# Tuning a helical minibinder against a DUF3127 domain-containing protein

The target, a DUF3127 domain-containing protein from the Bacteroidota/Chlorobiota group: MEISGNIIQVLPLQSGEGKNGPWKKQDFVIETESQYPKKVCISMWGDRIDENMIKVGNGVTASIDVESREYNGRWYTDVRAWKLEASTAGEGGDDISAPADIPAAVEGEDDLPF

The starting binder, a 63-residue design with three helices: SYNFERAMQYLSLFELFRYYNEGLSKKELVEEFVEYVKKQVGEDETELIEMIREMYYDYLDQQ

This is the structural model for those sequences.
């Protein structure tokens, strides 16, 4: 599934060394373009992180997996992007003035697509 | 509690950490992740650190 918006925040990169190689996780927040803008925190993992594209002010379309995990009756939902594309969001118009209306996601971890 | 929510927020990073540490025992995995968290938040965050350790052992036992 896909979600589009403008990046409004980039969180600190998390990284380290594992037994099976280095790992990294980049979180960022998009704001959807609609009458009622929504904020969605999205995670990307590993080599698919595009540092040039993940900057405040950029319009993007993210291909995402949404998954929840449960612990002791509490549910935690992750929105993880496996592909990120530049977007000049705008719905059939010459001006980009209205945000898309996309449901908000909660923070959480999804399994990698691999 | 505040520290419970902080501990829950580490779960998505823990799953990434698990992926890059396949082959570690449950004990090795949790304790190495705890060492990473200590470096991030400081060793004086003893309540948070112990809550992550306990929660993540329990989390793995439920899988």
């Amino acid at each position: 599934m896909e979600i589009s918006g403008n990046i409004i925040q980039v969180l600190p990169l998390q990284s380290g060394e594992g037994k099976n190689g280095p790992w990294k996780k980049q979180d960022f927040v998009i704001e959807t373009e609609s009458q009622y803008p929504k904020k969605v925190c999205i995670s990307m993992w590993g080599d698919r992180i595009d540092e040039n594209m993940i900057k405040v002010g950029n319009g993007v379309t993210a291909s995402i997996d949404v998954e929840s995990r449960e612990y002791n009756g509490r549910w935690y939902t992750d929105v993880r992007a496996w592909k990120l594309e530049a977007s000049t969001a705008g719905e059939g118009g010459d001006d980009i003035s209205a945000p898309a209306d996309i449901p908000a996601a909660v923070e959480g971890e999804d399994d990698l697509p691999f | 509690s505040y520290n419970f929510e902080r501990a829950m927020q580490y779960l998505s990073l823990f799953e990434l950490f698990r992926y890059y540490n396949e082959g570690l025992s449950k004990k090795e995995l949790v304790e190495e992740f705890v060492e990473y968290v200590k470096k991030q938040v400081g060793e004086d965050e003893t309540e948070l650190i112990e809550m992550i350790r306990e929660m993540y052992y329990d989390y793995l036992d439920q899988q």

The target site is mostly strands. It presents the aromatic rings of Trp23, Trp45, Tyr71 and Tyr76, polar and charged side chains such as Gln14, Lys25, Arg69 and Asp78, and a loop at Lys19 and Asn20. All structures and binding outcomes here are computed predictions, not assay results. Mutations are always in the binder, and each mutant is built on the best design so far, the baseline.

## Mutant 1: Y19E/Y20Q

Provided Y19E/Y20Q is present, the binder's hold is predicted to tighten. In helix 1, Glu19 lies against target Trp45, whereas the tyrosine reached target Leu112. Gln20 gives up contact with target Gly21 and Pro22, but keeps Trp23 and the backbone hydrogen bonds to Lys19 and Asn20. Smaller side chains may let the helix settle better, as binder Leu16 now also reaches target Lys24. This becomes the baseline.

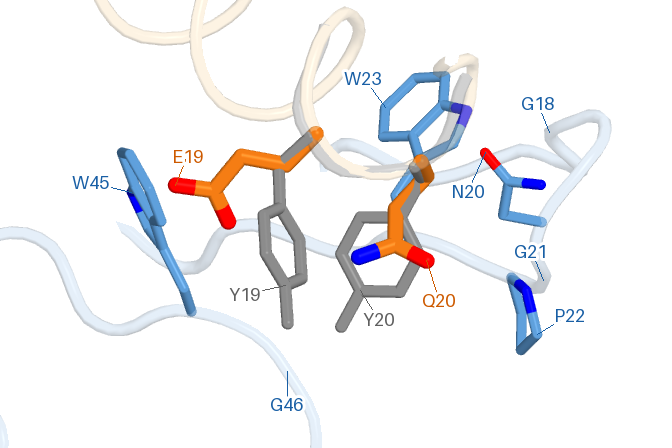
Y20Q and Y19E near target Asn20, Trp23 and Trp45, with old side chains gray, new ones orange and target residues blue. Here and below, any dashes link polar atoms that lie close in one sampled model; some don't hold up in repeat predictions, and the text doesn't count them.

## Mutant 2: E5D/L16Y/M55Y

Relative to the baseline, E5D/L16Y/M55Y makes the predicted interaction weaker. Binder Asp5 keeps the salt bridge to target Arg74, and Tyr55 in helix 3 still meets target Tyr71. Binder Tyr16 retains leucine's neighbors on the target (Trp23, Lys24, Lys25 and Trp45) and adds a hydrogen bond to the Lys24 backbone. These contacts don't explain the decline.

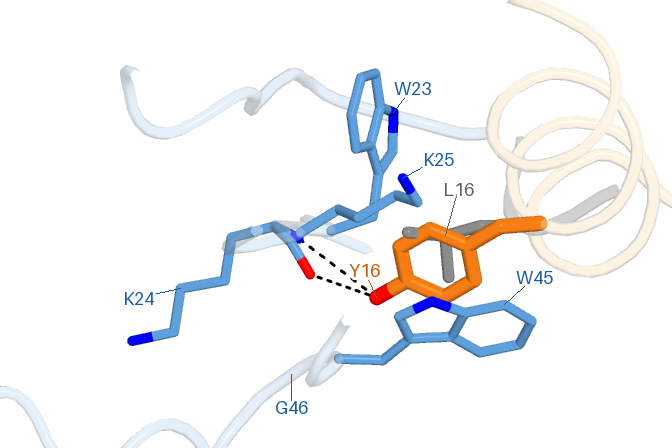
L16Y among target Trp23, Lys24, Lys25 and Trp45.

## Mutant 3: F4M/Q40E/E45N

With F4M/Q40E/E45N, the modelled binder holds the target more firmly. Met4 in helix 1 stays against target Arg74 but loses phenylalanine's contact with Tyr71. In helix 2, Gln40 had no steady partner, while Glu40 hydrogen-bonds to target Gln14. Binder loop position 45 makes no lasting contact either way. A carboxylate is a good acceptor for glutamine's amide, so the new bond is a plausible contributor, though it isn't tested alone. All three mutations carry forward.

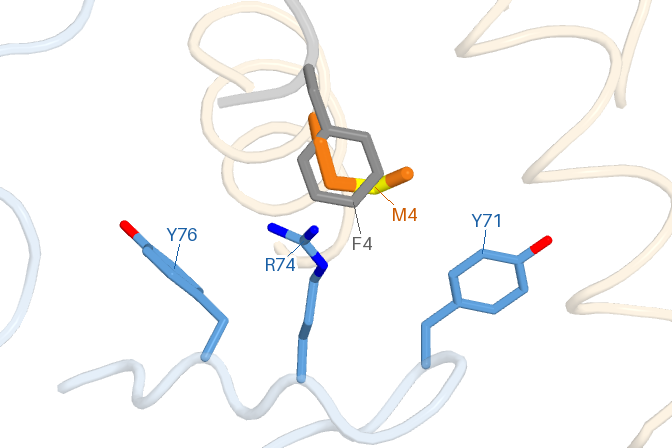
F4M beside target Tyr71, Arg74 and Tyr76.

## Mutant 4: E15S/E19I/L24K

Once E15S/E19I/L24K is made, the binder is expected to grip more tightly than the baseline. Binder Glu15 only grazed target Trp45 and Arg69, while Ser15 hydrogen-bonds to Arg69. Binder Ile19 gives target Trp45 a nonpolar partner, which should suit an indole better than glutamate does. In the binder's loop, Lys24 rests against target Lys19, which leucine only brushed. Any of these could help, and all join the baseline.

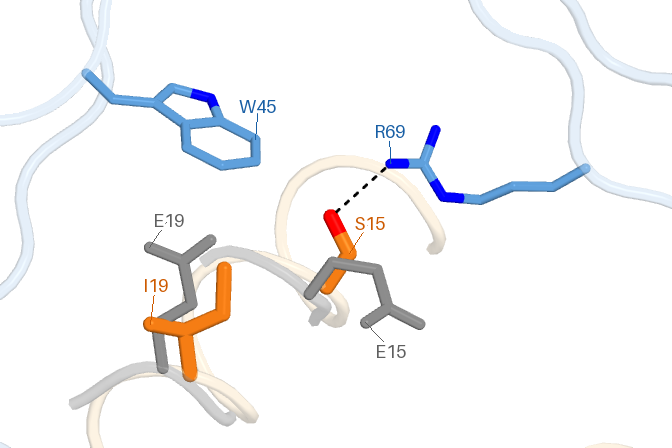
E19I and E15S with target Trp45 and Arg69.

## Mutant 5: L11F/L16Y/N21R

The L11F/L16Y/N21R variant is predicted to bind far worse, with no reliable placement on the target. In the baseline, binder Leu11 skims target Arg69, and binder Asn21 touches target Gly18 and hydrogen-bonds to the Lys19 backbone. Tyr16 still allowed docking in mutant 2, which suggests that the added bulk at 11 or 21, or the combination, is the trouble.

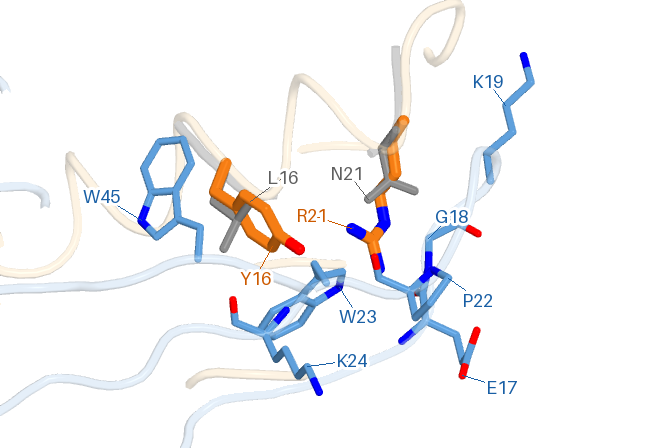
L16Y and N21R laid onto the baseline pose, near target Gly18, Lys19, Trp23 and Trp45.

## Mutant 6: E22K/G23S/Y59L

Provided E22K/G23S/Y59L is present, the predicted hold loosens. In the binder's loop, Lys22 keeps the backbone hydrogen bond to target Asn20, and Ser23 adds a bond to target Lys19. In helix 3, Leu59 still touches target Tyr71, but binder Gln62 loses both Tyr71 and its hydrogen bond to Asn72. The tyrosine ring may help position the end of this helix.

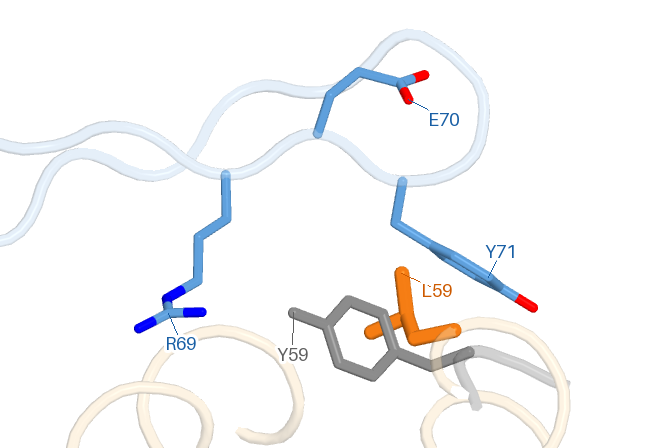
Y59L near target Arg69, Glu70 and Tyr71.

## Mutant 7: L13N/L16V/Q62M

Relative to the baseline, L13N/L16V/Q62M makes the computed interaction much weaker, and the docking becomes uncertain. Binder Leu13 and Leu16 normally share target Trp23 and Lys25. Making one polar and shortening the other probably strips nonpolar cover from that patch. Methionine also cannot reproduce binder Gln62's hydrogen bond to target Asn72.

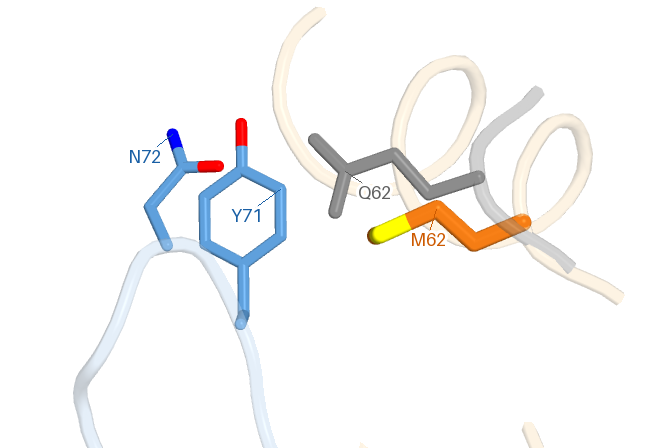
Q62M laid onto the baseline pose, beside target Tyr71 and Asn72.

## Mutant 8: R18E/I19E/Q20Y

With R18E/I19E/Q20Y, the binder is predicted to hold less firmly. Binder position 18 has no steady partner before or after. Binder Glu19 only grazes target Trp45 and Asn20. Binder Tyr20 regains target Gly21 and Pro22, while binder Leu16 loses target Lys24. That reverses the exchange seen in mutant 1, hinting that a ring at 20 hinders the helix's seating.

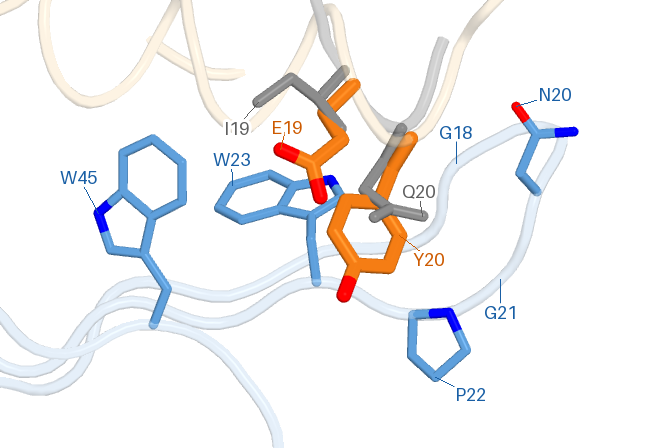
Q20Y and I19E near target Gly21, Pro22, Trp23 and Trp45.

## Mutant 9: L16F/Y36R/Y59F

Once L16F/Y36R/Y59F is made, the modelled grip is far looser, with no dependable pose. Binder Leu16 and helix 2's Tyr36 both lie against target Trp23 in the baseline, so this alters two of that ring's partners, giving one a charge. Binder Phe59 keeps a ring where tyrosine met target Tyr71, making it the mildest change chemically.

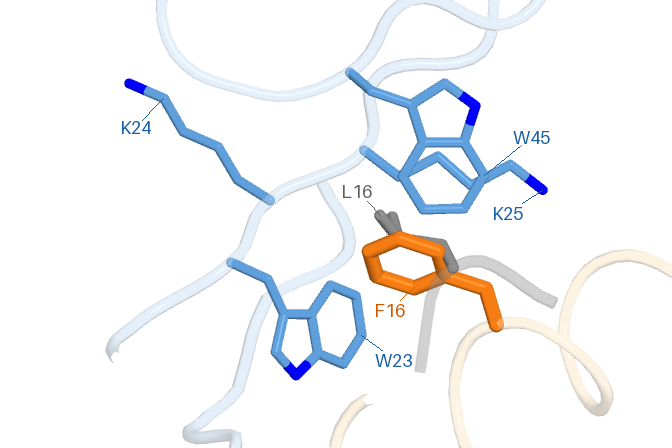
L16F with target Trp23, Lys24, Lys25 and Trp45.

## Mutant 10: F17Y/E22L/M55L

The F17Y/E22L/M55L variant is expected to bind much worse, and its position is unresolved. Binder Phe17 normally meets target Trp23, and Met55 meets target Tyr71. An added hydroxyl or a branched side chain might fit poorly there. Binder Glu22 bonds to target Asn20 through backbone, which leucine could also do, so the cause is unclear.

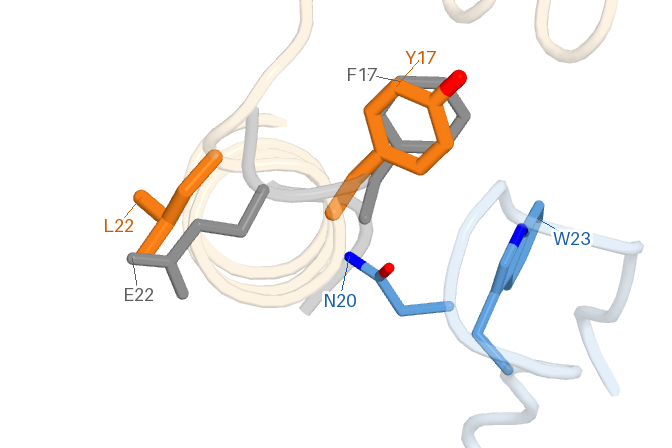
F17Y and E22L laid onto the baseline pose, near target Asn20 and Trp23.

## Mutant 11: Q9E/I19R/N21F

Provided Q9E/I19R/N21F is present, the predicted hold loosens sharply and no clear docking remains. Charges replace binder Gln9, which lay against target Tyr76, and Ile19, which lay against target Trp45. As in mutant 5, a large residue replaces binder Asn21, perhaps disrupting its close approach to the target's Lys19 backbone.

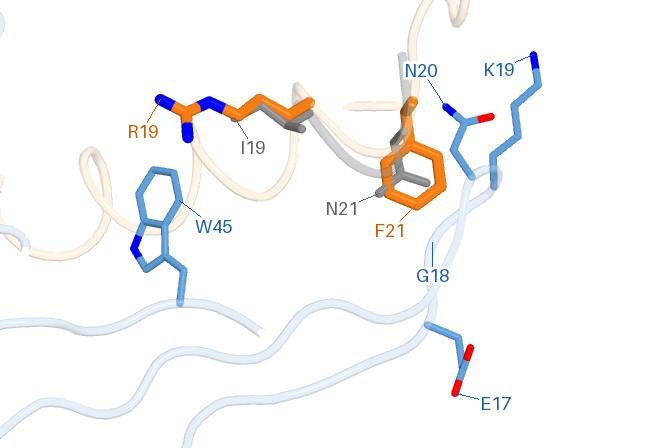
N21F and I19R laid onto the baseline pose, near target Gly18, Lys19 and Trp45.

## Mutant 12: S12E/L13D/D58E

Relative to the baseline, S12E/L13D/D58E makes the modelled interaction far weaker, leaving the pose in doubt. Binder Ser12 hydrogen-bonds to target Asp78 in the baseline, so glutamate there likely brings like charges together. Binder Asp13 puts a charge where leucine covered target Trp23. Lengthening binder Asp58 may also disturb its hydrogen bond to target Tyr71.

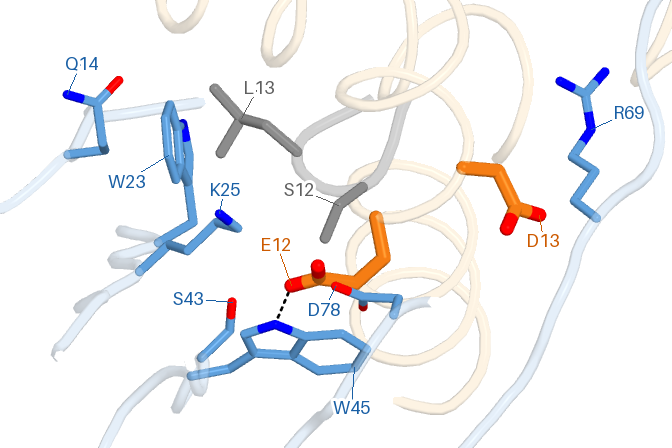
S12E and L13D near target Gln14, Trp23, Lys25 and Asp78.

## Mutant 13: F17V/E40P/M55F

With F17V/E40P/M55F, the computed hold is much less firm, and the binder docks differently. Its position 17 moves from target Trp23 to Tyr71, while position 55 moves the opposite way. Binder Pro40 loses the bond to target Gln14 and may distort helix 2. Moving a ring from 17 to 55 could encourage the reorientation.

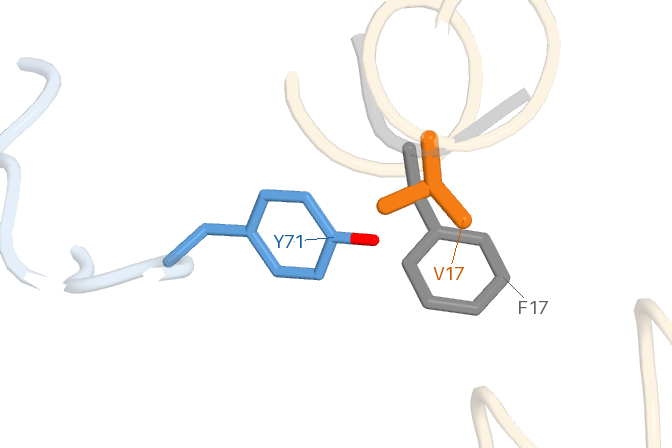
F17V near target Tyr71, with the old binder laid onto the new pose.

## Mutant 14: S15Y/L16V/Y59I

Once S15Y/L16V/Y59I is made, the binder is predicted to grip more loosely. Binder Tyr15 trades the hydrogen bond to target Arg69 for contact with Trp45, which binder Ile19 loses. Binder Val16 reaches only Trp45, apparently too short to span leucine's patch. Binder Ile59 still touches target Tyr71, but Gln62 lets go, just as in mutant 6.

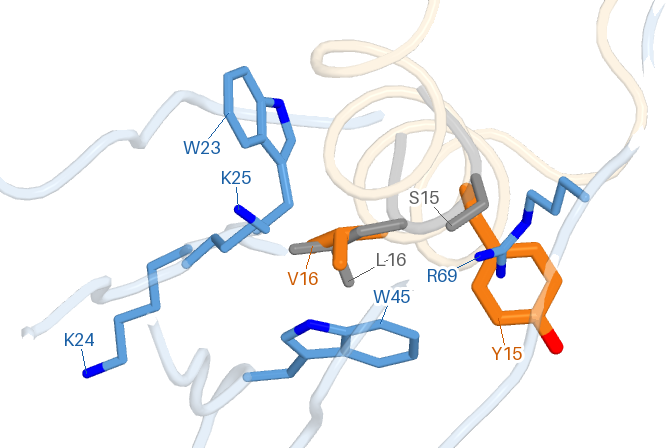
L16V and S15Y among target Trp23, Lys25, Trp45 and Arg69.

## Mutant 15: L13I/E22Y/Q62L

The L13I/E22Y/Q62L variant is modelled to bind far worse, without a trustworthy pose. Isoleucine keeps binder position 13 nonpolar, but branches nearer the backbone and may fit target Gln14, Trp23 and Lys25 poorly. Binder Tyr22 adds bulk beside target Asn20, and Leu62 lacks an amide for target Asn72. The effects can't be separated.

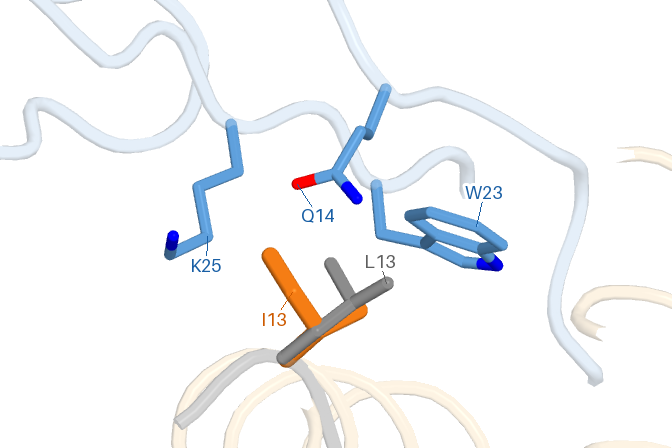
L13I laid onto the baseline pose, with target Gln14, Trp23 and Lys25.

## Mutant 16: S12K/Q20W/Y36W

Provided S12K/Q20W/Y36W is present, the expected hold loosens greatly and the placement is unreliable. Binder Lys12 could in principle pair with target Asp78, but may be too long for serine's spot. Tryptophans at binder positions 20 and 36 may both crowd target Trp23.

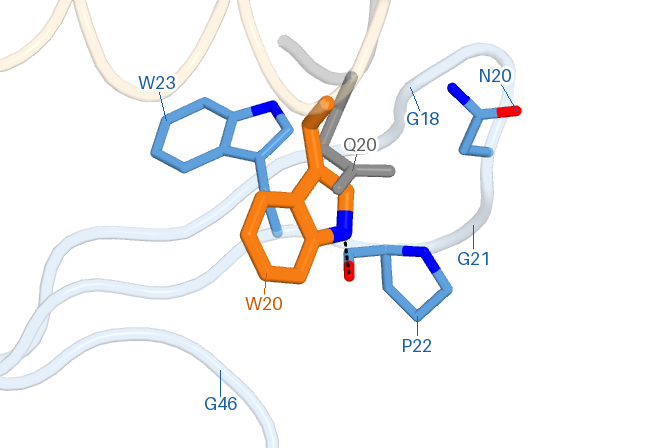
Q20W near target Asn20, Gly21, Pro22 and Trp23.

## Mutant 17: S12Y/F17W/D58S

Relative to the baseline, S12Y/F17W/D58S makes the predicted interaction much weaker, and no convincing complex emerges. Binder Tyr12 and Trp17 add bulk at the baseline's contacts with target Asp78 and Trp23, respectively, so crowding is plausible. Binder Ser58 may fall short of target Tyr71, which aspartate reached.

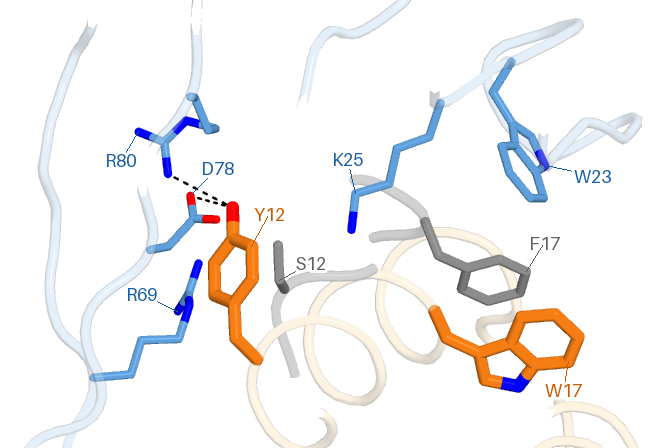
S12Y and F17W near target Trp23, Lys25 and Asp78.

## Mutant 18: L13Q/L16A/Q62K

With L13Q/L16A/Q62K, the modelled binder holds far less firmly and its orientation is uncertain. As in mutant 7, binder position 13 turns polar and 16 shrinks, probably leaving target Trp23 poorly covered. Binder Lys62 also brings a charge to glutamine's place by target Tyr71 and Asn72.

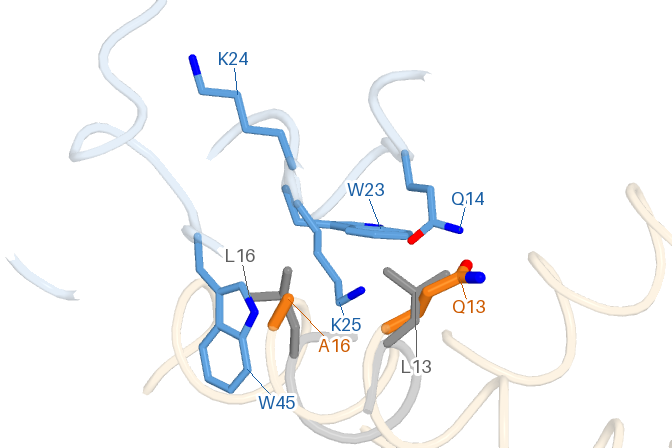
L16A and L13Q with target Gln14, Trp23, Lys25 and Trp45.

## Mutant 19: I19Y/K24L

Once I19Y/K24L is made, the predicted grip is looser than the baseline's. Both are returns to starting residues. Binder Leu24 still contacts target Lys19, but Tyr19 leaves target Trp45 and only brushes Asn20. Losing that nonpolar contact seems the likelier cause, and a salt bridge gained between binder Glu5 and target Arg74 doesn't make up the difference.

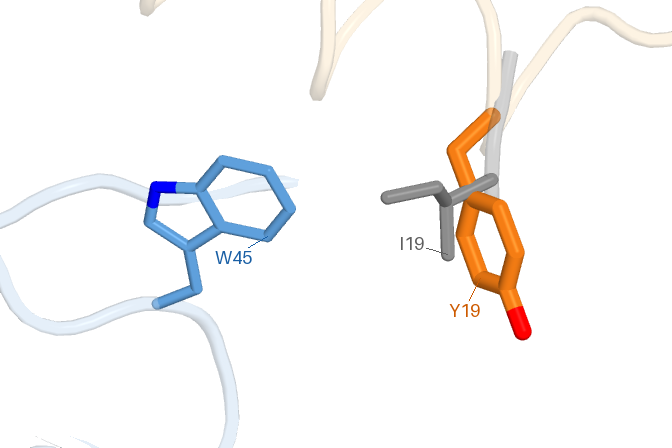
I19Y beside target Trp45.

## What this target wants

The best design is mutant 4, which carries F4M/E15S/Y19I/Y20Q/L24K/Q40E/E45N relative to the start. It is predicted to bind far better than the starting binder, with a confidently modelled interface.

Its sequence: SYNMERAMQYLSLFSLFRIQNEGKSKKELVEEFVEYVKKEVGEDNTELIEMIREMYYDYLDQQ

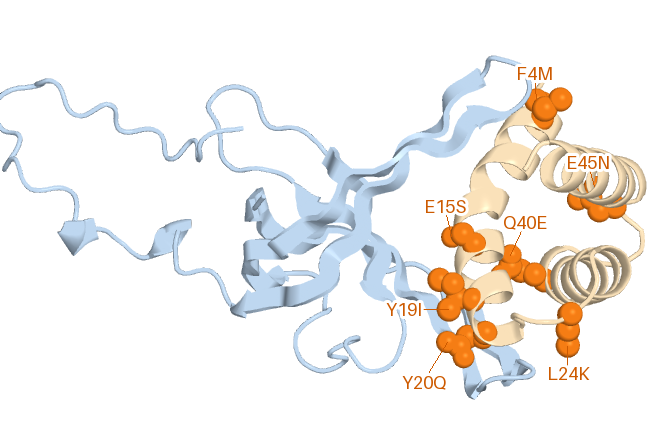
The final complex, with the target pale blue, the binder pale orange and side chains that differ from the start as orange spheres.

Every mutant combines changes, so preferences at single positions are inferences. The predictions favor a nonpolar center, with binder Leu13, Leu16, Phe17 and Tyr36 around target Trp23, and Leu16 and Ile19 against target Trp45.

Around that center, they favor compact polar residues on the binder: Ser12 for target Asp78, Ser15 for Arg69, Asn21 for the Lys19 backbone and Glu40 for Gln14. Binder positions 20 and 22 bond to the target's loop through backbone, with glutamine preferred to a ring at 20. Target Tyr71 is best served by binder Met8, Met55, Asp58, Tyr59 and Gln62, the last also bonding to Asn72, while binder Met8 and Gln9 cover target Tyr76.

The predictions argue against polar residues at binder position 13, shrinking or enlarging Leu16, adding bulk at 12, 20 or 21, and replacing Tyr59 with an aliphatic side chain. An extra hydrogen bond is not enough reason to keep a mutant, since mutants 2 and 6 each add one and still lose predicted affinity.